# Designing a nanobody against an IS200/IS605 transposase

The target is a bacterial IS200/IS605 family transposase.

Target sequence: MAQDYRHSNTSVSLLNYHFVWIVRRRRKLLEGTVDDRLKALIYQAVKEIDCEVIALETHYDHVHLFVNTHPRLAPYQVMHKVKGFTAHALRAEYPWLKTKLPSLWTRSYFVSTAGNVSGDTIKRYVEEQKSR

Starting nanobody, numbered sequentially: QVQLQESGGGLVQAGGSLRLSCAASGSLSDDYFMGWYRQAPGKQREFVAISVNDSTIYAGSVKGRFTISRDNAKNTVYLQMNSLEPEDTAVYYCNVKDDDGEYWGQGTQVTVSA

Folding the sequences together gives this model.
């Protein structure tokens, strides 16, 4: 299903990004209840900056996020919000994360633009990356 | 200091294959991205492929034809390029990014003749 375009007083846009980022020291922590909670927190963080999750998959030690954004946000601002919010909340809810790692996430991330695609198409693409 | 040594470029006929290699030496942190970018004459450098832990990501124009792989014991990334087209002609750059910095190779020329 194709996305609708965003409308503002001065623009019409369709801005999608694919982000990938890594758990510090490649620890395979994204499983079970931690994973479930991380996904919920990502949805919350994205909503707080008026963006929309298109697809979200975790692979034990890294995250794929496809997100629809608006023109006023640079990619680093999205990552700053998502990483900061999720790390703070998750470490508060799972205190053992504080003793296991100096930080939840690495500082680096990958980002590329993504076109007008359905969530199902993107989810299939991300699932195909897992087995390789 | 991290140093990148690329190899495997050259001239190939359309439909042919090449395999690029990039070996990283020096001190890398444990958490790094390795990948390939390319720059054709008169164009901006563009993303080709990247390896992130167990995931690989490809530019749409090369998906299905190119395969990235990684040997972590050797800190080496490979790019297998199949079904090459003249549009793939470019200087191919190895890229490594860790938490300490971003590193680029010198580039290796790939030329695909009709």
């Amino acid at each position: 299903m194709a996305q609708d375009y965003r409308h503002s007083n001065t623009s019409v846009s369709l801005l999608n990004y694919h982000f990938v980022w890594i758990v510090r020291r490649r620890r395979k922590l994204l499983e079970g209840t931690v994973d479930d909670r991380l996904k919920a927190l990502i949805y919350q963080a994205v909503k707080e900056i008026d963006c929309e999750v298109i697809a979200l998959e975790t692979h034990y030690d890294h995250v794929h996020l496809f997100v629809n954004t608006h023109p006023r946000l640079a990619p680093y601002q999205v990552m700053h919000k998502v990483k900061g919010f999720t790390a703070h909340a998750l470490r508060a809810e799972y205190p053992w994360l504080k003793t296991k790692l100096p930080s939840l996430w690495t500082r680096s991330y990958f980002v590329s633009t993504a076109g007008n695609v359905s969530g199902d198409t993107i989810k299939r693409y991300v699932e195909e990356q897992k087995s390789r | 200091q991290v140093q990148l040594q690329e190899s495997g470029g050259g001239l190939v006929q359309a439909g042919g294959s090449l395999r690029l290699s990039c070996a990283a030496s020096g001190s890398l942190s444990d958490d790094y991205f390795m990948g390939w970018y390319r720059q054709a004459p008169g164009k901006q450098r563009e993303f080709v492929a990247i390896s992130v832990n167990d995931s690989t990501i490809y530019a749409g124009s090369v998906k299905g034809r190119f395969t990235i792989s990684r040997d972590n014991a050797k800190n080496t990334v490979y790019l297998q390029m199949n079904s090459l087209e003249p549009e793939d002609t470019a200087v191919y750059y190895c890229n490594v990014k860790d938490d300490d910095g971003e590193y680029w190779g010198q580039g290796t020329q790939v030329t695909v003749s009709a």

All structures and binding changes here are computed predictions, not measurements.

## Round 1: p.Thr56Leu

Problem: Binder Thr56, in CDR2, grazes target Tyr125 and Gln129. True or false: relative to the starting design, leucine here is predicted to favor binding.

Solution: True, and this variant becomes the current lead. Leu56 packs against target Arg132, and binder Asp99 gains a salt bridge to target Arg24. Either may contribute.

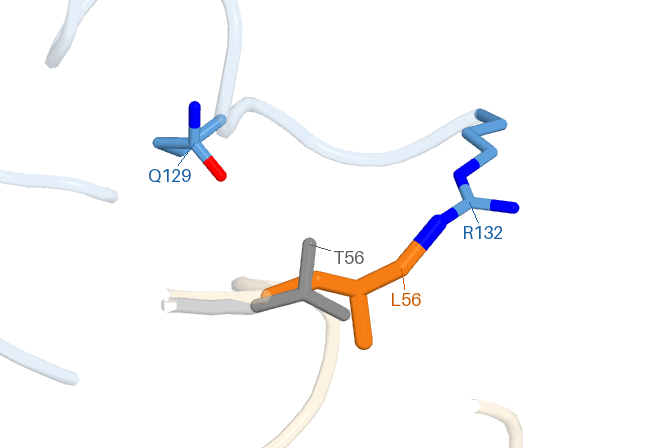
p.Thr56Leu near target Gln129 and Arg132, with the old side chain gray, the new one orange and target residues blue. In every panel, a dashed line is a polar contact in that particular model; the text counts only contacts that most of the models share.

## Round 2: p.Ser55Tyr, p.Tyr58Val, p.Asp99Gln

Problem: In CDR2, Ser55 hydrogen-bonds to target His62 and His64, and Tyr58's backbone to target Tyr125. CDR3's Asp99 pairs with target Arg24. Is this variant predicted to gain or lose affinity?

Solution: It is predicted to lose affinity. Tyr55 reaches the backbone of target Gln129 and Lys130 but gives up the histidine bonds, while neutral Gln99 cannot form the salt bridge. These losses probably outweigh the gains.

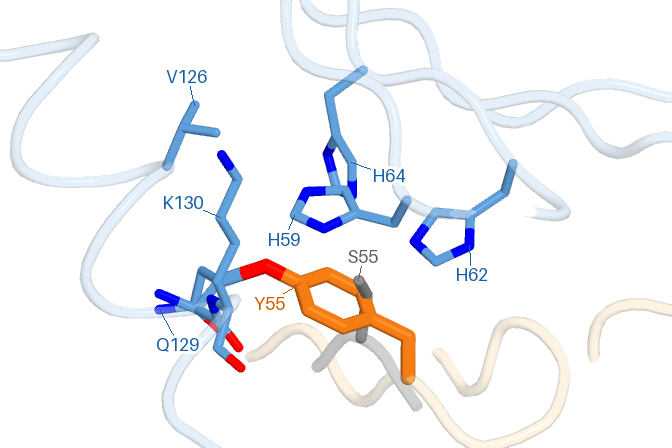
p.Ser55Tyr with target His62, His64, Gln129 and Lys130.

## Round 3: p.Ile50Pro, p.Asp54Val, p.Lys97Leu

Problem: Binder Ile50 rests on target Phe110, Asp54 lies near the like-charged target Asp61, and Lys97 bonds to target Tyr109's backbone. Would one expect this variant's predicted binding to be weaker than the current lead's?

Solution: Yes, far weaker binding is predicted, with no reliable pose. Proline may distort the binder's strand, though its effect is not isolated.

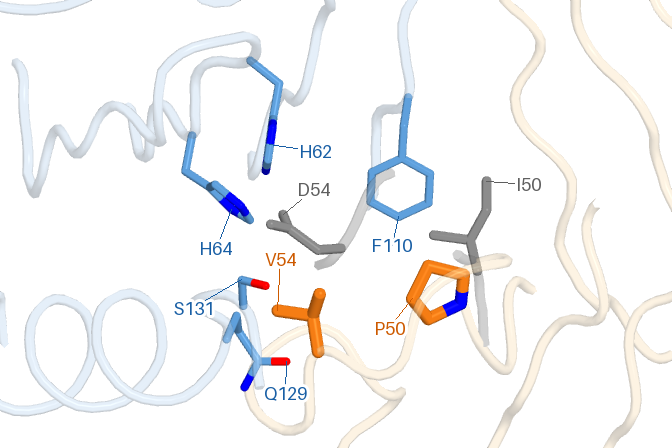
p.Asp54Val and p.Ile50Pro overlaid on the earlier pose, with target His62, His64 and Phe110.

## Round 4: p.Ile50Leu

Problem: Binder Ile50 meets Phe110 on a target strand. True or false: leucine here is predicted to favor binding over the current lead.

Solution: False; predicted binding is about the same, and the lead stands. Leu50 keeps the contact, suggesting that either aliphatic shape suits the ring.

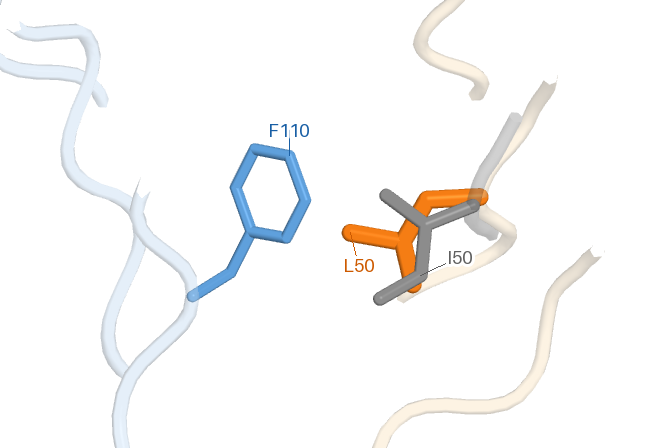
p.Ile50Leu beside target Phe110.

## Round 5: p.Ile50Phe, p.Asn53Met, p.Ser55Thr

Problem: Binder Ile50 contacts target Phe110, Asn53 hydrogen-bonds to target Arg26 and Asp61, and Ser55 to target His62 and His64. Assess whether predicted affinity is likely to rise or fall.

Solution: A large fall is predicted. Phe50 still meets Phe110, but Met53 offers only packing and Thr55 drops the His64 bond. This polar patch probably needs hydrogen-bonding partners.

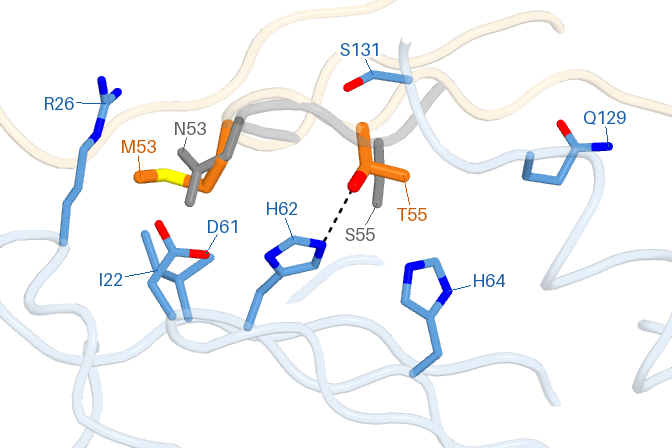
p.Asn53Met and p.Ser55Thr with target Arg26, Asp61, His62 and His64.

## Round 6: p.Tyr32Trp, p.Asp54Met, p.Ser55His

Problem: CDR1's Tyr32 brushes target Ile22 and Arg26, Asp54 sits near target Asp61, and Ser55 bridges the target histidines. Is this variant expected to bind less well than the current lead?

Solution: Yes, much less well, by prediction. Trp32 and Met54 find no stable partner. His55 bonds to target Asp61 and His62 but not His64, and binder Asn53 loses its hydrogen bonds, perhaps displaced by the larger ring.

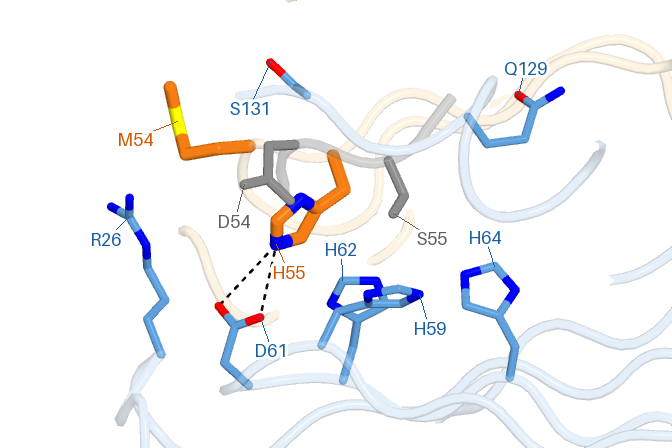
p.Ser55His and p.Asp54Met with target Asp61, His62 and His64.

## Round 7: p.Asp31Asn, p.Asp54Tyr, p.Tyr58Asp

Problem: CDR1's Asp31 hydrogen-bonds to the backbone of target Arg25 and Arg26. Binder Asp54 neighbors target Asp61, and Tyr58 bonds to target Tyr125. True or false: these changes are predicted to favor binding.

Solution: False; they are predicted to disfavor it strongly. Tyr54 reaches target Lys28, but Asp58 makes no lasting contact and Asn31 retains only packing on target Thr106. The arginine-rich loop plausibly prefers a carboxylate.

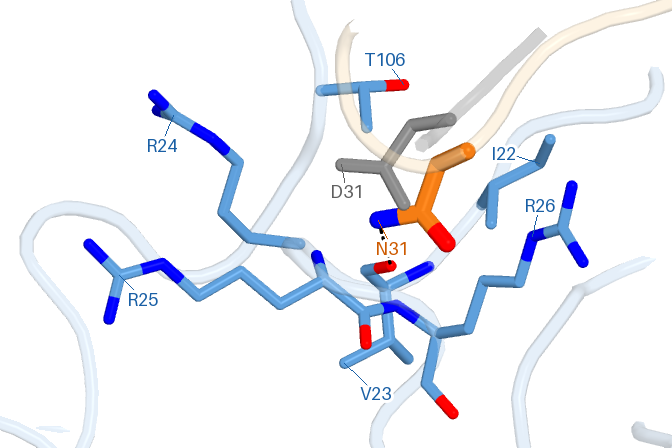
p.Asp31Asn with target Arg24, Arg25, Arg26 and Thr106.

## Round 8: p.Phe33Gln, p.Ser55Thr, p.Asp98Pro

Problem: CDR1's Phe33 lies against target Ile22, Ser108, Tyr109 and Phe110. Binder Ser55 bonds to the target histidines, and Asp98 skims target Ser108. Is this variant expected to gain or lose affinity?

Solution: A large loss is predicted, and no dependable complex emerges. Replacing a well-packed ring with a polar chain is one plausible cause; proline in CDR3 is another.

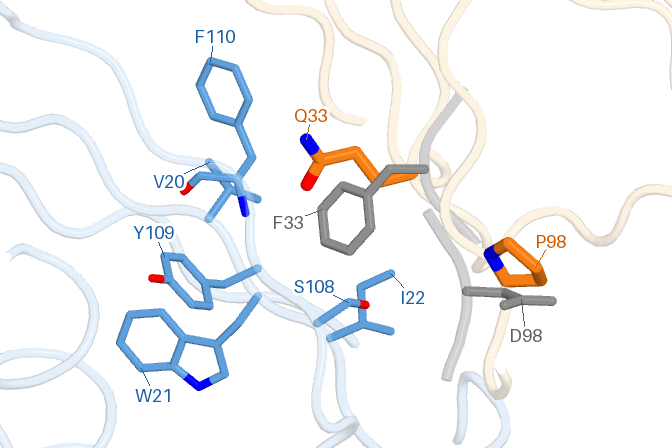
p.Phe33Gln and p.Asp98Pro overlaid on the earlier pose, with target Ile22, Ser108, Tyr109 and Phe110.

## Round 9: p.Phe33Ala, p.Asp54Glu, p.Ser55Val

Problem: Binder Phe33 covers target Ile22 and Phe110, Asp54 is near target Asp61, and Ser55 bonds to the target histidines. Would one anticipate a drop in predicted binding?

Solution: Yes, far weaker binding is predicted, with the pose unresolved. Alanine probably leaves a gap, and valine lacks serine's hydroxyl.

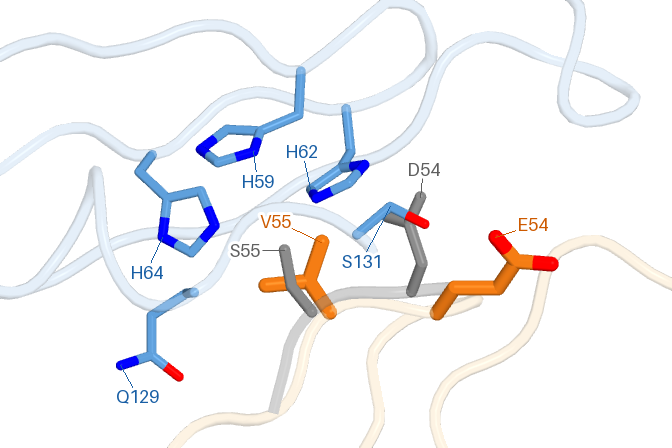
p.Ser55Val and p.Asp54Glu overlaid on the earlier pose, with target His62 and His64.

## Round 10: p.Asp31Ile, p.Asp54Gly, p.Asp99Asn

Problem: Binder Asp31 holds the backbone of target Arg25 and Arg26, Asp54 neighbors target Asp61, and Asp99 pairs with target Arg24. True or false: these changes are predicted to favor binding.

Solution: False; predicted binding falls sharply, without a credible pose. Removing the acids that face the target's basic loop is a likely reason.

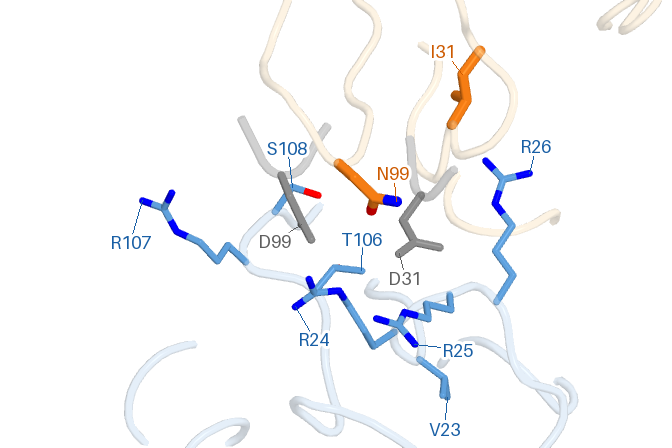
p.Asp31Ile and p.Asp99Asn overlaid on the earlier pose, with target Arg24, Arg25, Arg26 and Arg107.

## Round 11: p.Asp31Leu, p.Ile50Pro, p.Ile57Tyr

Problem: Binder Asp31 bonds to the target's arginine loop, Ile50 meets target Phe110, and Ile57 packs against target His18, Val20, His64 and Phe110. Assess the likely effect on predicted affinity.

Solution: A large loss is predicted, and the binder cannot be placed with confidence. Lost hydrogen bonds, a distorted strand or crowding by tyrosine could each be responsible.

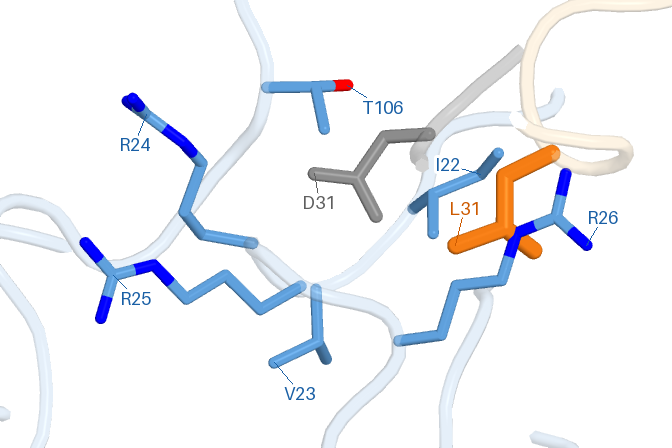
p.Asp31Leu overlaid on the earlier pose, with target Arg25, Arg26 and Thr106.

## Round 12: p.Val52Ser

Problem: CDR2's Val52 touches target Val20 and Ile22. Is the serine variant expected to bind less well?

Solution: Yes, predicted binding is far weaker, with no trustworthy pose. This change is enough by itself. A hydroxyl probably suits these nonpolar strand residues poorly, and valine may also support CDR2's shape.

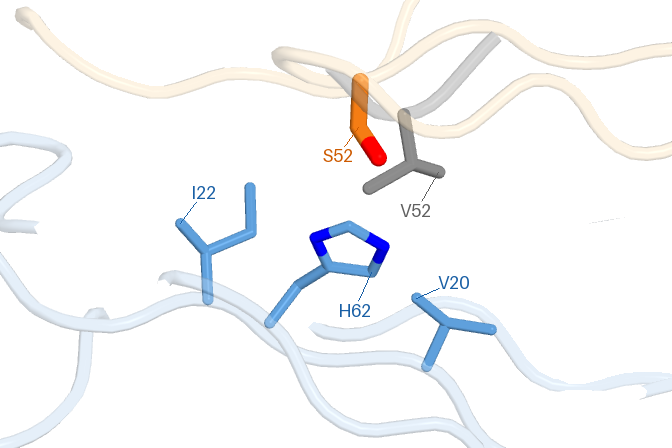
p.Val52Ser with target Val20, Ile22 and His62.

## Round 13: p.Asp30Met, p.Asn53Arg, p.Asp54Ala

Problem: Binder Asp30's backbone bonds to target Arg26, Asn53 bonds to target Arg26 and Asp61, and Asp54 lies near that same aspartate. True or false: these changes are predicted to favor binding.

Solution: True, and this becomes the current lead. Arg53 forms a salt bridge with target Asp61, bonds to the backbone of Val23 and Asp61, and packs against Ile22, Arg26 and His62. Met30 rests on target Arg25, while Ala54 removes a like charge. Better charge matching around Asp61 probably outweighs Arg53's closeness to the positive Arg26.

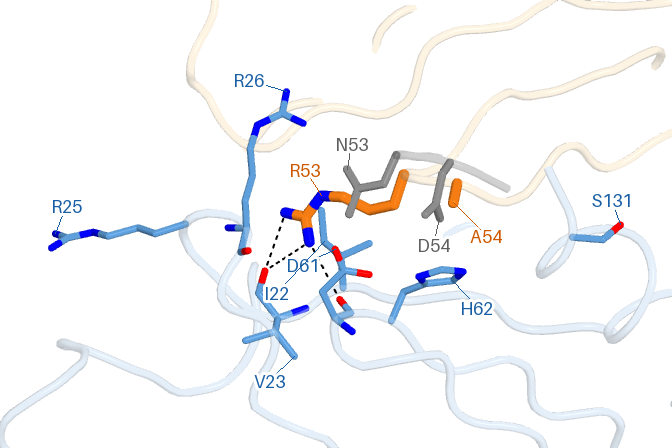
p.Asn53Arg and p.Asp54Ala with target Ile22, Val23, Arg26, Asp61 and His62.

## Round 14: p.Met30Asp, p.Ala54Asp, p.Tyr58Val

Problem: Binder Met30 rests on target Arg25, Ala54 grazes target His62 and Gln129, and Tyr58 bonds to target Tyr125. Is predicted affinity likely to rise or fall?

Solution: Likely neither; predicted affinity holds, and the lead stands. Asp30 only brushes target Arg26, Asp54 again neighbors target Asp61, and Val58 has no stable contact. Tolerance of these reversions suggests that Arg53 supplied much of the previous gain.

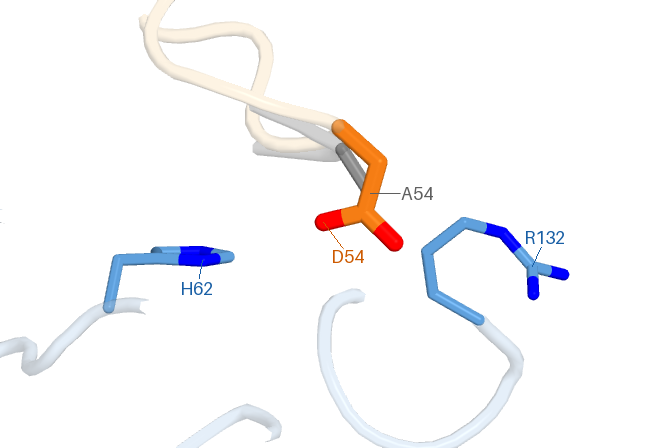
p.Ala54Asp with target His62 and Arg132.

## Round 15: p.Met30Asp, p.Ile50Leu, p.Tyr58Val

Problem: Binder Met30 contacts target Arg25, Ile50 target Phe110, and Tyr58 target Tyr125. Would one expect this variant's predicted binding to be weaker than the current lead's?

Solution: No; better binding is predicted, and this becomes the current lead. Leu50 stays on Phe110, while Asp30 and Val58 make little or no contact. Binder Phe33 gains target Val20 as Val52 and Ile57 leave it, and Lys97 and Asp99 gain bonds to the backbone of target Tyr109 and Ser108. A subtle repositioning may help, but the contacts single out no change.

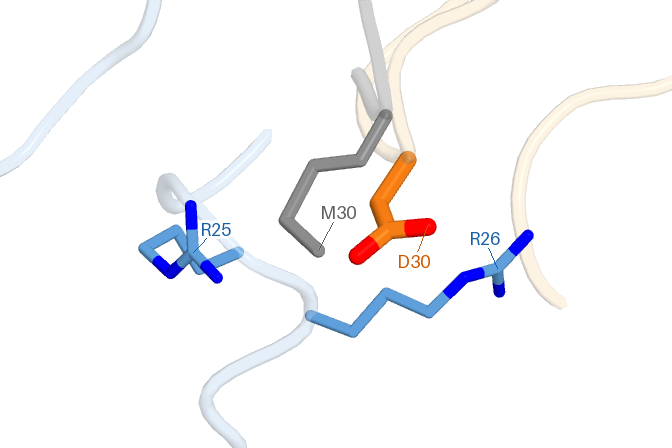
p.Met30Asp with target Arg25 and Arg26.

## Round 16: p.Asp31Phe, p.Leu50Tyr, p.Leu56Met

Problem: Binder Asp31 bonds to the backbone of target Arg25 and Arg26, Leu50 meets target Phe110, and Leu56 now lacks a steady partner. True or false: these changes are predicted to favor binding.

Solution: False; they are predicted to disfavor it. Tyr50 keeps Phe110 and Met56's backbone bonds to target Gln129, but Phe31 makes no stable contact, and binder Phe33 leaves target Val20 and Phe110. Losing the Asp31 anchor probably contributes.

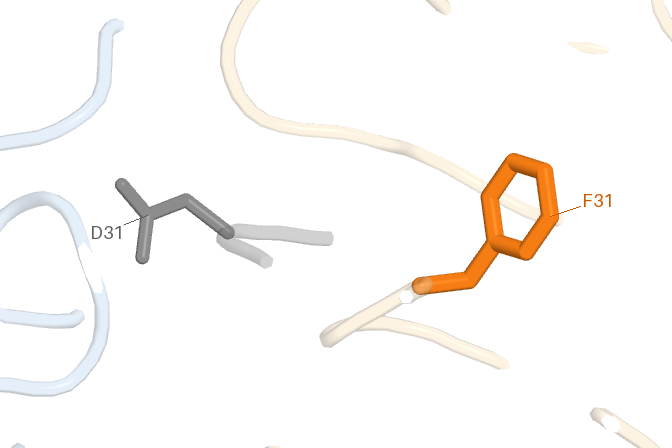
p.Asp31Phe with the old binder overlaid on the new pose and no target residue near enough to draw.

## Round 17: p.Phe33Tyr, p.Leu50Gln, p.Arg53Leu

Problem: Binder Phe33 spans the target strands around Ile22 and Phe110, Leu50 meets target Phe110, and Arg53 pairs with target Asp61. Assess whether predicted affinity is likely to rise or fall.

Solution: A large fall is predicted, with no convincing pose. The changes add polar groups to a nonpolar patch and remove the salt-bridging charge, and either may be costly.

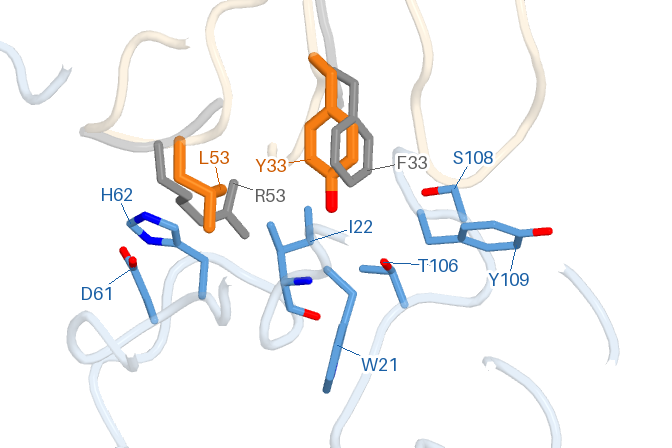
p.Arg53Leu and p.Phe33Tyr overlaid on the earlier pose, with target Ile22, Asp61, His62 and Tyr109.

## What this target wants

The best design comes from round 15 and carries p.Ile50Leu, p.Asn53Arg, p.Asp54Ala, p.Thr56Leu and p.Tyr58Val. Its interface is modelled with confidence, and its predicted binding is far better than the starting design's.

Final sequence: QVQLQESGGGLVQAGGSLRLSCAASGSLSDDYFMGWYRQAPGKQREFVALSVRASLIVAGSVKGRFTISRDNAKNTVYLQMNSLEPEDTAVYYCNVKDDDGEYWGQGTQVTVSA

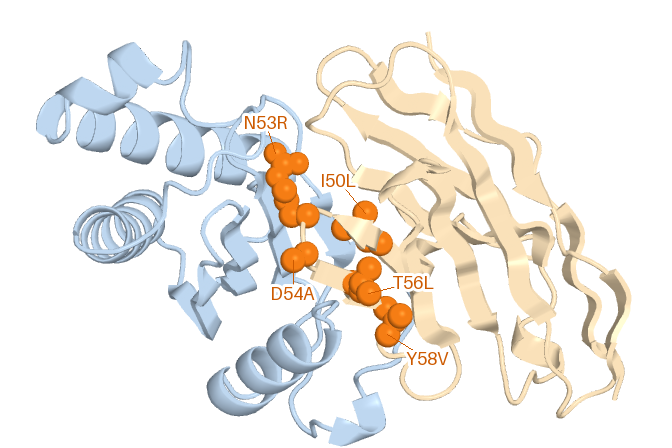
The final complex, with the target pale blue, the binder pale orange and side chains that differ from the start as orange spheres.

The predictions favor nonpolar side chains against the target's strands: Phe33 over Val20, Ile22 and Phe110, Phe47 and a leucine or isoleucine at 50 on Phe110, and Ile57 against His18 and His64. Around this patch, they favor binder Asp31 and Asp99 at the target's Arg24–Arg26 loop, Arg53 opposite target Asp61, and a small Ser55 bridging target His62 and His64. Binder positions 30, 54 and 58 appear more tolerant.

The clearest change to avoid is serine at binder position 52, although Val52 makes no steady contact in the final model. On the less direct evidence of combined changes, the predictions also disfavor removing the acids at 31 and 99, replacing Phe33 or Ser55, placing a nonpolar residue at 53, and putting proline, glutamine or an aromatic ring at 50.